User: How can a nanobody grip a surface where nonpolar side chains, which favor burial, lie among charges that need water or a polar partner? The site is on the thioredoxin-like protein YdfQ from Prolixibacter.

Target: MHFEELVETEALVLLYFTGPNCSVCHVLRPKVEALVQSEFPKVAFRAVSVDQEPELAASFSVFTVPTVIFFAEGKETFRKVRAFSLDELQGDMSRIYRFFED

Starting nanobody: QVQLVESGGGPVEAGGSLRLSCAASGRTDNTAYMAWFRQAPGKEREFLSVLNFLFDETSIADSVKGRFTMSRDPAKITVYLQMNGLKPEDTAVYYCAAGKGGRNRFPRLPEDYADWGQGTQVTVSS

In silico complex, binder last:
Amino acid sequence: MHFEELVETEALVLLYFTGPNCSVCHVLRPKVEALVQSEFPKVAFRAVSVDQEPELAASFSVFTVPTVIFFAEGKETFRKVRAFSLDELQGDMSRIYRFFED
Amino acid sequence: QVQLVESGGGPVEAGGSLRLSCAASGRTDNTAYMAWFRQAPGKEREFLSVLNFLFDETSIADSVKGRFTMSRDPAKITVYLQMNGLKPEDTAVYYCAAGKGGRNRFPRLPEDYADWGQGTQVTVSS
């Protein structure tokens, strides 16, 4: 449970905030994971349950789910809250990820 | 691959100033860092400064802080090193380097950089 340390030490991190009573989150999560695995293999993906980690969610100013936050070199580059498409997520991640491609 | 060309070196009197330029060409759209190093005769390459393009932030070595300033052209992949108050000890070949994103926001080691310029000589006379 060291999500803040993960963000500070890994080059690229995508945090996916979810909750037990969020049916949209449960449908969306496997699609986001598949996108990261296929297109962004250098990104560390972690799901965060706001019910189990309420102080962590608050420290990242996450008050609704689903929320994704993309970090590069320890800094937030963007977030998407509730209504976002996989194409939008992929586009925004790609603009940052290009700096880390071999 | 990124091609880097330094310019602006040459002879200068102690106490004088020089402005070095490094122009990048080729595949520059994914360059995360550009940095300045120098190498005096018989010494290891010394880190001077780095610009992080992802966050538009710079870091400068303590040994030259207050005398050297790094900047960039907002319209081009070109960085500058403004060198003031030059001393004979600043005599060296000055190198520009470029690197990709990693875990360190301000990489300071030569091994952190994949692409290097050919260098420009700065000679400071007493």

Model: It has to match both shape and charge. The starting binder uses all three CDR loops to reach the target's nonpolar Ile96, Phe99 and Phe100 and its charged Glu10, Glu73 and Lys75. Numbering runs sequentially along each chain, without an antibody scheme. All structures and binding effects here are computed, not measured. Each step makes substitutions in the template, the best binder so far.

User: What happens with phenylalanine in place of Asn30 and serine in place of Ala32?

Model: Predicted binding is greatly reduced. In CDR1, Asn30 grazes target Arg98, Phe99 and Glu101, whereas phenylalanine rests against Arg98. Serine keeps alanine's contact with target Phe99 and adds a hydrogen bond to its backbone, so the contacts do not explain the loss.

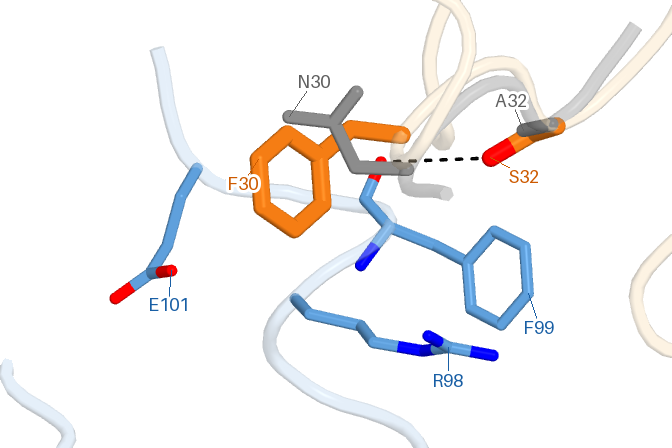
Phenylalanine in place of Asn30 and serine in place of Ala32 near target Arg98 and Phe99, with old side chains gray, new ones orange and target residues blue. These views use one predicted model apiece and draw its polar contacts as dashes; only those that persist from model to model count as bonds in the text.

User: And isoleucine in place of Phe55, with arginine in place of Glu57?

Model: Predicted affinity is far lower. In the template's CDR2, Phe55 lies against target Ala72, Lys75 and Thr77, and Glu57 forms a salt bridge with that lysine. The variant cannot be placed reliably, but losing the ring and reversing the charge could both hurt.

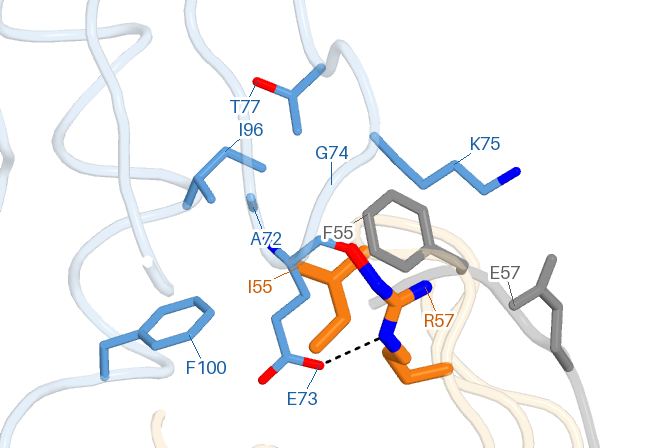
Isoleucine in place of Phe55 and arginine in place of Glu57, near target Ala72, Lys75 and Thr77.

User: What about glycine in place of Arg103 and tyrosine in place of Arg105, in CDR3?

Model: This variant is predicted to bind much more weakly. Glycine gives up a salt bridge to target Glu10 and packing against Ala11, though its backbone bonds to Glu73. Tyrosine hydrogen-bonds to target Lys75 but drops arginine's contact with Glu73, which also loses its bond to binder Asn52.

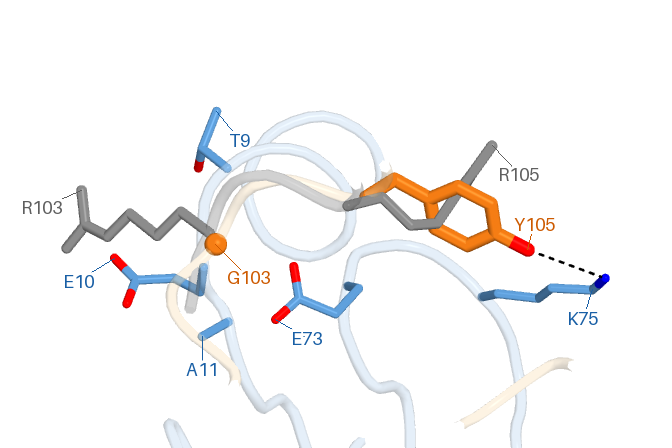
Glycine in place of Arg103 and tyrosine in place of Arg105, near target Glu10, Glu73 and Lys75.

User: How does glutamine in place of Tyr33 fare with histidine in place of Arg105?

Model: Predicted binding is reduced. Tyr33 in CDR1 both touches and hydrogen-bonds to target Glu73, which glutamine hardly reaches. Histidine trades arginine's packing for a hydrogen bond to that glutamate, but binder Gly102 loses its own. The carboxylate may end up less well accommodated.

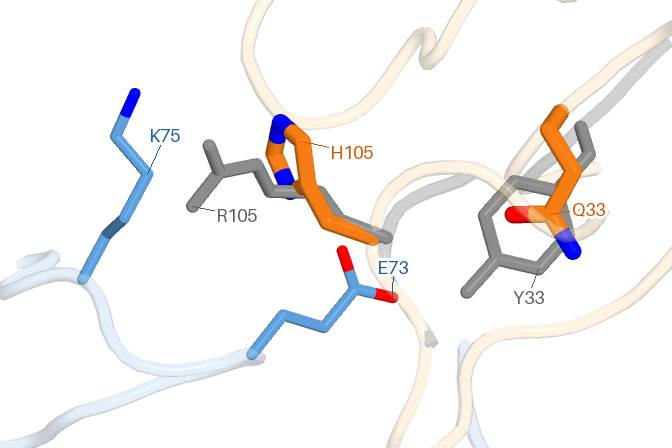
Glutamine in place of Tyr33 and histidine in place of Arg105, beside target Glu73 and Lys75.

User: Suppose there is tyrosine in place of Arg27 and arginine in place of Gly101?

Model: Predicted affinity is much lower, and the binding geometry is uncertain. In the template, Arg27 has no lasting target contact, while Gly101 in CDR3 bonds backbone to backbone with target Phe99. Such a close approach may leave no room for a side chain.

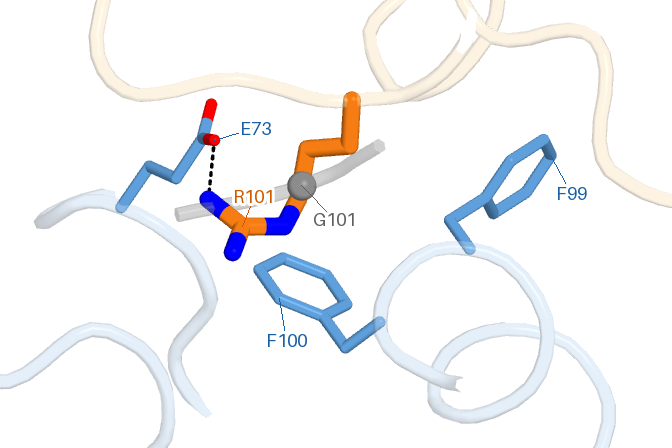
Arginine in place of Gly101, near target Glu73, Phe99 and Phe100.

User: What of arginine in place of Tyr33, leucine in place of Phe55, lysine in place of Gly101 and glycine in place of Arg105?

Model: Predicted binding is sharply reduced. This step alters all three loops, at residues that meet target Glu73, Lys75 and Phe99. No dependable complex emerges, and no single substitution can be blamed.

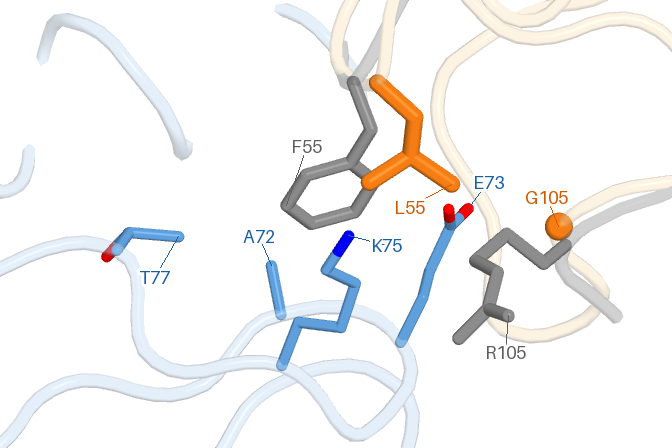
Leucine in place of Phe55 and glycine in place of Arg105, overlaid on the template's pose near target Glu73 and Lys75.

User: And lysine in place of Thr31, methionine in place of Leu54, glutamate in place of Phe55 and tyrosine in place of Arg105?

Model: The design is predicted to bind more weakly. Methionine keeps leucine's contacts with target Phe99 and Phe100 but misses Ile96, and glutamate only skims target Lys75. Binder Asn52 and Glu57 lose their polar links, while positions 31 and 105 keep similar contacts. New bonds from binder Arg27 and Lys100 to target Asp102 apparently fail to compensate, with Lys100 also near the like charge of target Lys42.

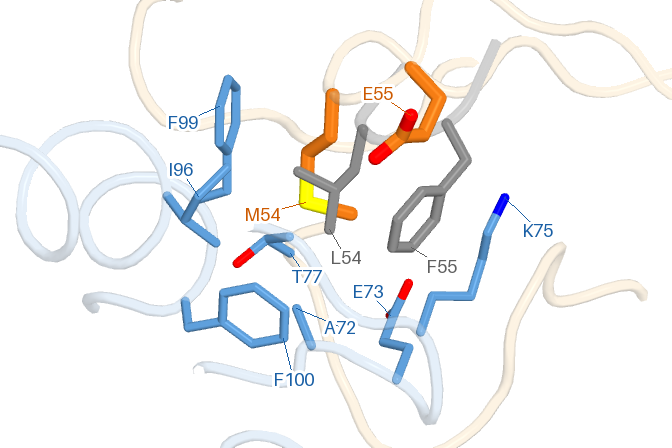
Methionine in place of Leu54 and glutamate in place of Phe55, near target Lys75, Ile96, Phe99 and Phe100.

User: What does aspartate in place of both Asn30 and Gly101 do?

Model: It leaves predicted affinity far lower, with no trustworthy placement. Asn30 has only glancing contacts in the template, so disturbing Gly101's bond to target Phe99 seems the likelier cause. Repulsion from the target's acidic C-terminus might contribute.

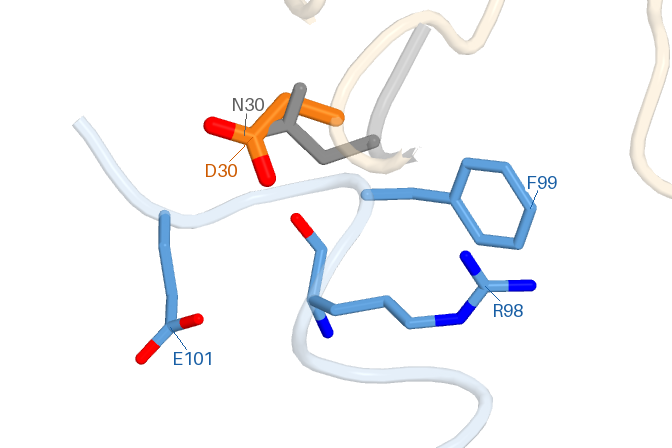
Aspartate in place of Asn30, overlaid on the template's pose near target Arg98, Phe99 and Glu101.

User: How about tyrosine in place of Asp29 and isoleucine in place of Arg103?

Model: Predicted binding is improved, and this becomes the template. Position 29 keeps its backbone hydrogen bond to target Arg98, and neighboring binder Asn30 gains a bond to the backbone of target Glu101. Isoleucine lightly touches target Glu8, Thr9, Ala11 and Glu73, so the old salt bridge to Glu10 appears dispensable. Neither substitution can be credited alone.

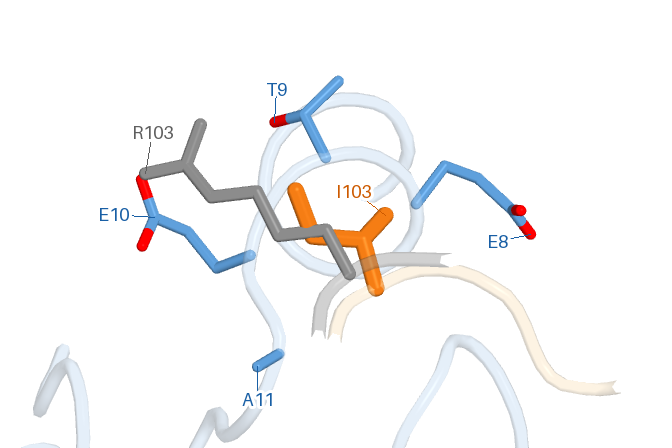
Isoleucine in place of Arg103, beside target Glu8, Thr9, Glu10 and Ala11.

User: And leucine in place of Ala32, with serine in place of Lys100?

Model: Predicted affinity is higher, so both carry forward. Alanine meets only target Phe99, while the longer leucine also reaches Phe100, which binder Leu54 releases. Serine gives up lysine's salt bridge to target Asp102 and just brushes Phe99. A better nonpolar fit against the two rings may outweigh that loss.

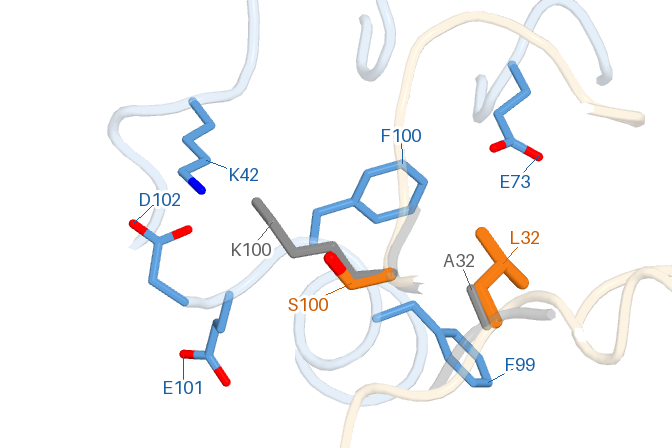
Leucine in place of Ala32 and serine in place of Lys100, near target Phe99, Phe100 and Asp102.

User: What follows from serine in place of Tyr29 and leucine in place of Tyr33?

Model: Predicted binding is greatly reduced. Serine preserves the backbone bond to target Arg98, but leucine loses Tyr33's packing and hydrogen bond with target Glu73. Although binder Gly102 bonds to that glutamate again, position 33 seems to need reach and a polar tip.

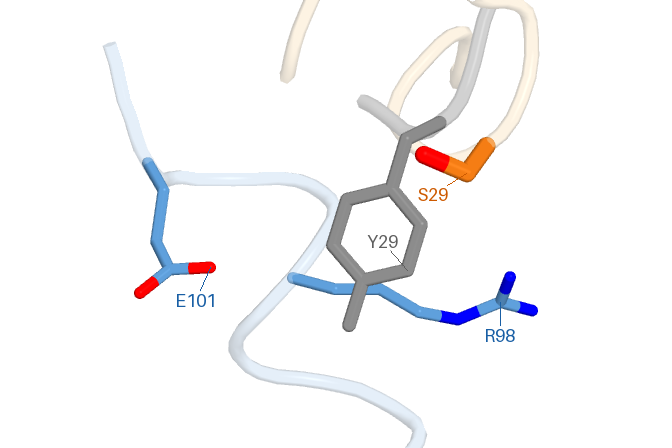
Serine in place of Tyr29, near target Arg98 and Glu101.

User: What about lysine in place of Tyr33, alanine in place of Gly99, arginine in place of Asn104 and methionine in place of Arg105?

Model: This combination is predicted to bind more tightly and becomes the template. Lysine replaces tyrosine's hydrogen bond to target Glu73 with a salt bridge. Methionine lies against target Glu73 and Lys75, where the outgoing arginine meets only Glu73. Binder positions 99 and 104 still make little or no contact, Gly102 regains its bond, and Leu54 leaves target Phe99. Plausibly, positive charge sits better at 33 than at 105, beside the target's lysine.

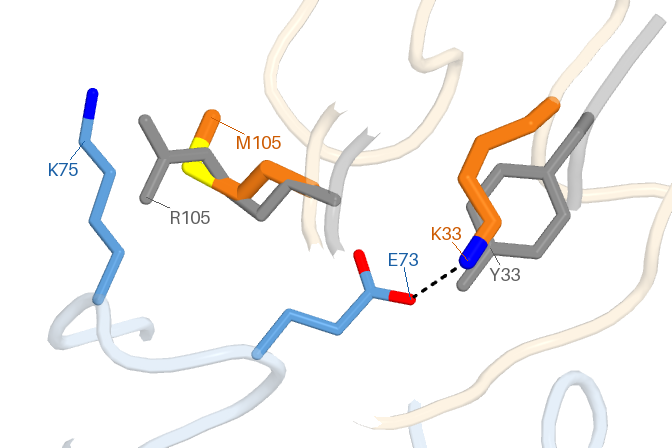
Lysine in place of Tyr33 and methionine in place of Arg105, beside target Glu73 and Lys75.

User: And histidine in place of Leu32, with arginine in place of Gly102?

Model: Predicted affinity is far lower, and no convincing bound arrangement appears. Histidine may suit target Phe99 and Phe100 less well than nonpolar leucine, and arginine may crowd the spot where the binder's backbone bonds to target Glu73.

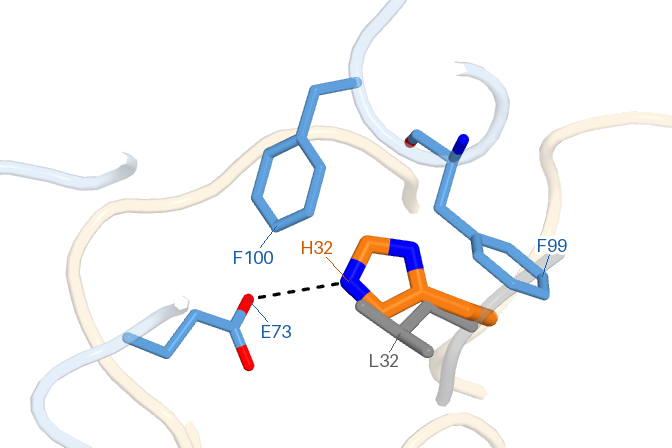
Histidine in place of Leu32, near target Glu73, Phe99 and Phe100.

User: Suppose a step puts serine in place of Tyr29, alanine in place of Leu32, tyrosine in place of Lys33 and arginine in place of Ile103?

Model: The result is predicted to bind much more weakly. Serine loses a hydrogen bond to the backbone of target Asp102, alanine misses Phe100, and tyrosine exchanges the Glu73 salt bridge for a hydrogen bond and packing. Position 103 shifts from target Thr9 to Ala11, and binder Gly102 loses its bond. Added contacts from binder Phe53 and Leu54 to target Phe99 seem insufficient.

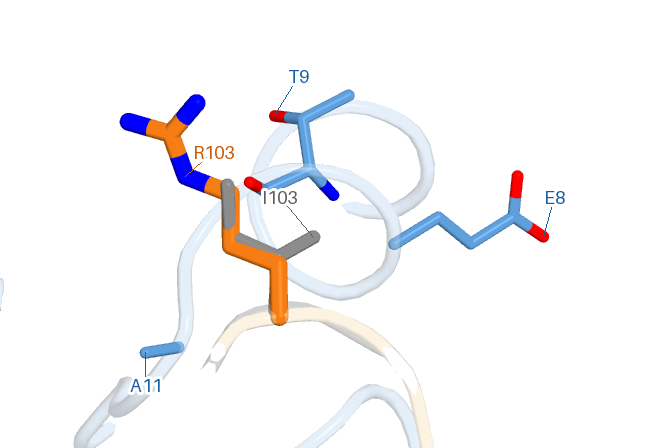
Arginine in place of Ile103, near target Glu8, Thr9 and Ala11.

User: What of glycine in place of both Asn30 and Phe55, aspartate in place of Leu54 and phenylalanine in place of Ile103?

Model: Predicted binding is strongly reduced, with the pose left unresolved. In the template, these residues touch target Phe99, the Lys75 strand, Ile96 and Thr9, respectively. Removing two side chains and putting a charge beside a nonpolar patch is probably costly, while the new ring's effect is unclear.

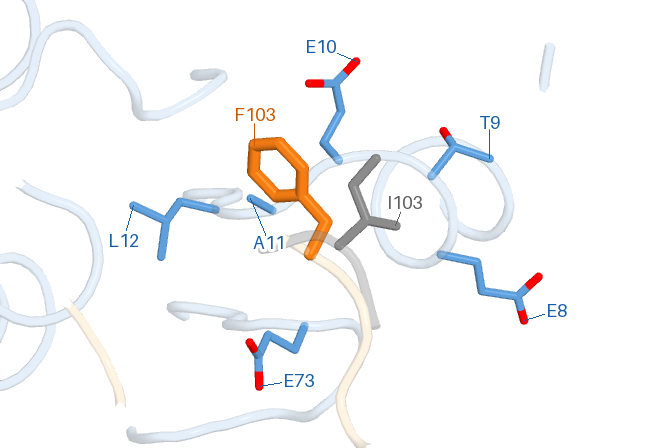
Phenylalanine in place of Ile103, overlaid on the template's pose near target Thr9, Glu10 and Ala11.

User: And arginine in place of each of Tyr29, Ile103 and Met105, with tyrosine in place of Lys33?

Model: Predicted affinity is lower. Position 29 keeps its bond to target Arg98 but loses the one to Asp102, and position 103 leaves target Thr9. Tyrosine offers target Glu73 a hydrogen bond instead of a salt bridge, while binder Arg105 brings a like charge near target Lys75, suggesting repulsion.

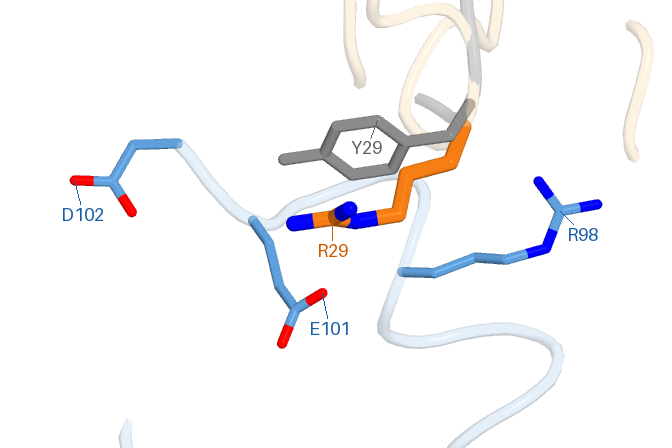
Arginine in place of Tyr29, near target Arg98, Glu101 and Asp102.

User: Which design is best overall?

Model: It is the template carrying Tyr29, Leu32, Lys33, Ala99, Ser100, Ile103, Arg104 and Met105. It is predicted to bind far more tightly than the start, with a confidently modelled interface.

Final nanobody: QVQLVESGGGPVEAGGSLRLSCAASGRTYNTLKMAWFRQAPGKEREFLSVLNFLFDETSIADSVKGRFTMSRDPAKITVYLQMNGLKPEDTAVYYCAAASGGIRMFPRLPEDYADWGQGTQVTVSS

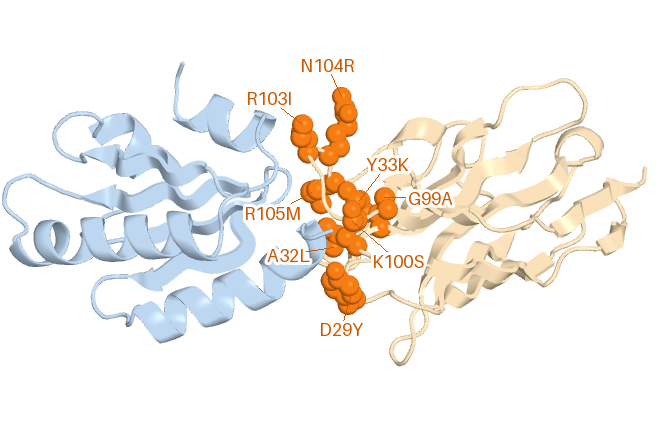
The whole final complex, with the target pale blue, the binder pale orange and side chains that differ from the start as orange spheres.

User: What does this target want from a binder?

Model: The predictions favor surrounding target Glu73 with hydrogen-bond donors, here binder Lys33, Asn52 and the Gly102 backbone. Target Lys75 suits an acid at binder position 57, with aromatic Phe55 and neutral Met105 alongside. Leucines at binder positions 32 and 54 cover target Ile96, Phe99 and Phe100, and binder Ile103 meets target Thr9. Binder Tyr29, Asn30 and Gly101 hydrogen-bond along the target's C-terminal stretch.

The predictions disfavor side chains at binder Gly101 or Gly102, loss of the Phe55 ring, residues at 33 that fall short of the glutamate, and positive charge beside target Lys75. Because the substitutions always come in groups, each of these preferences remains an inference.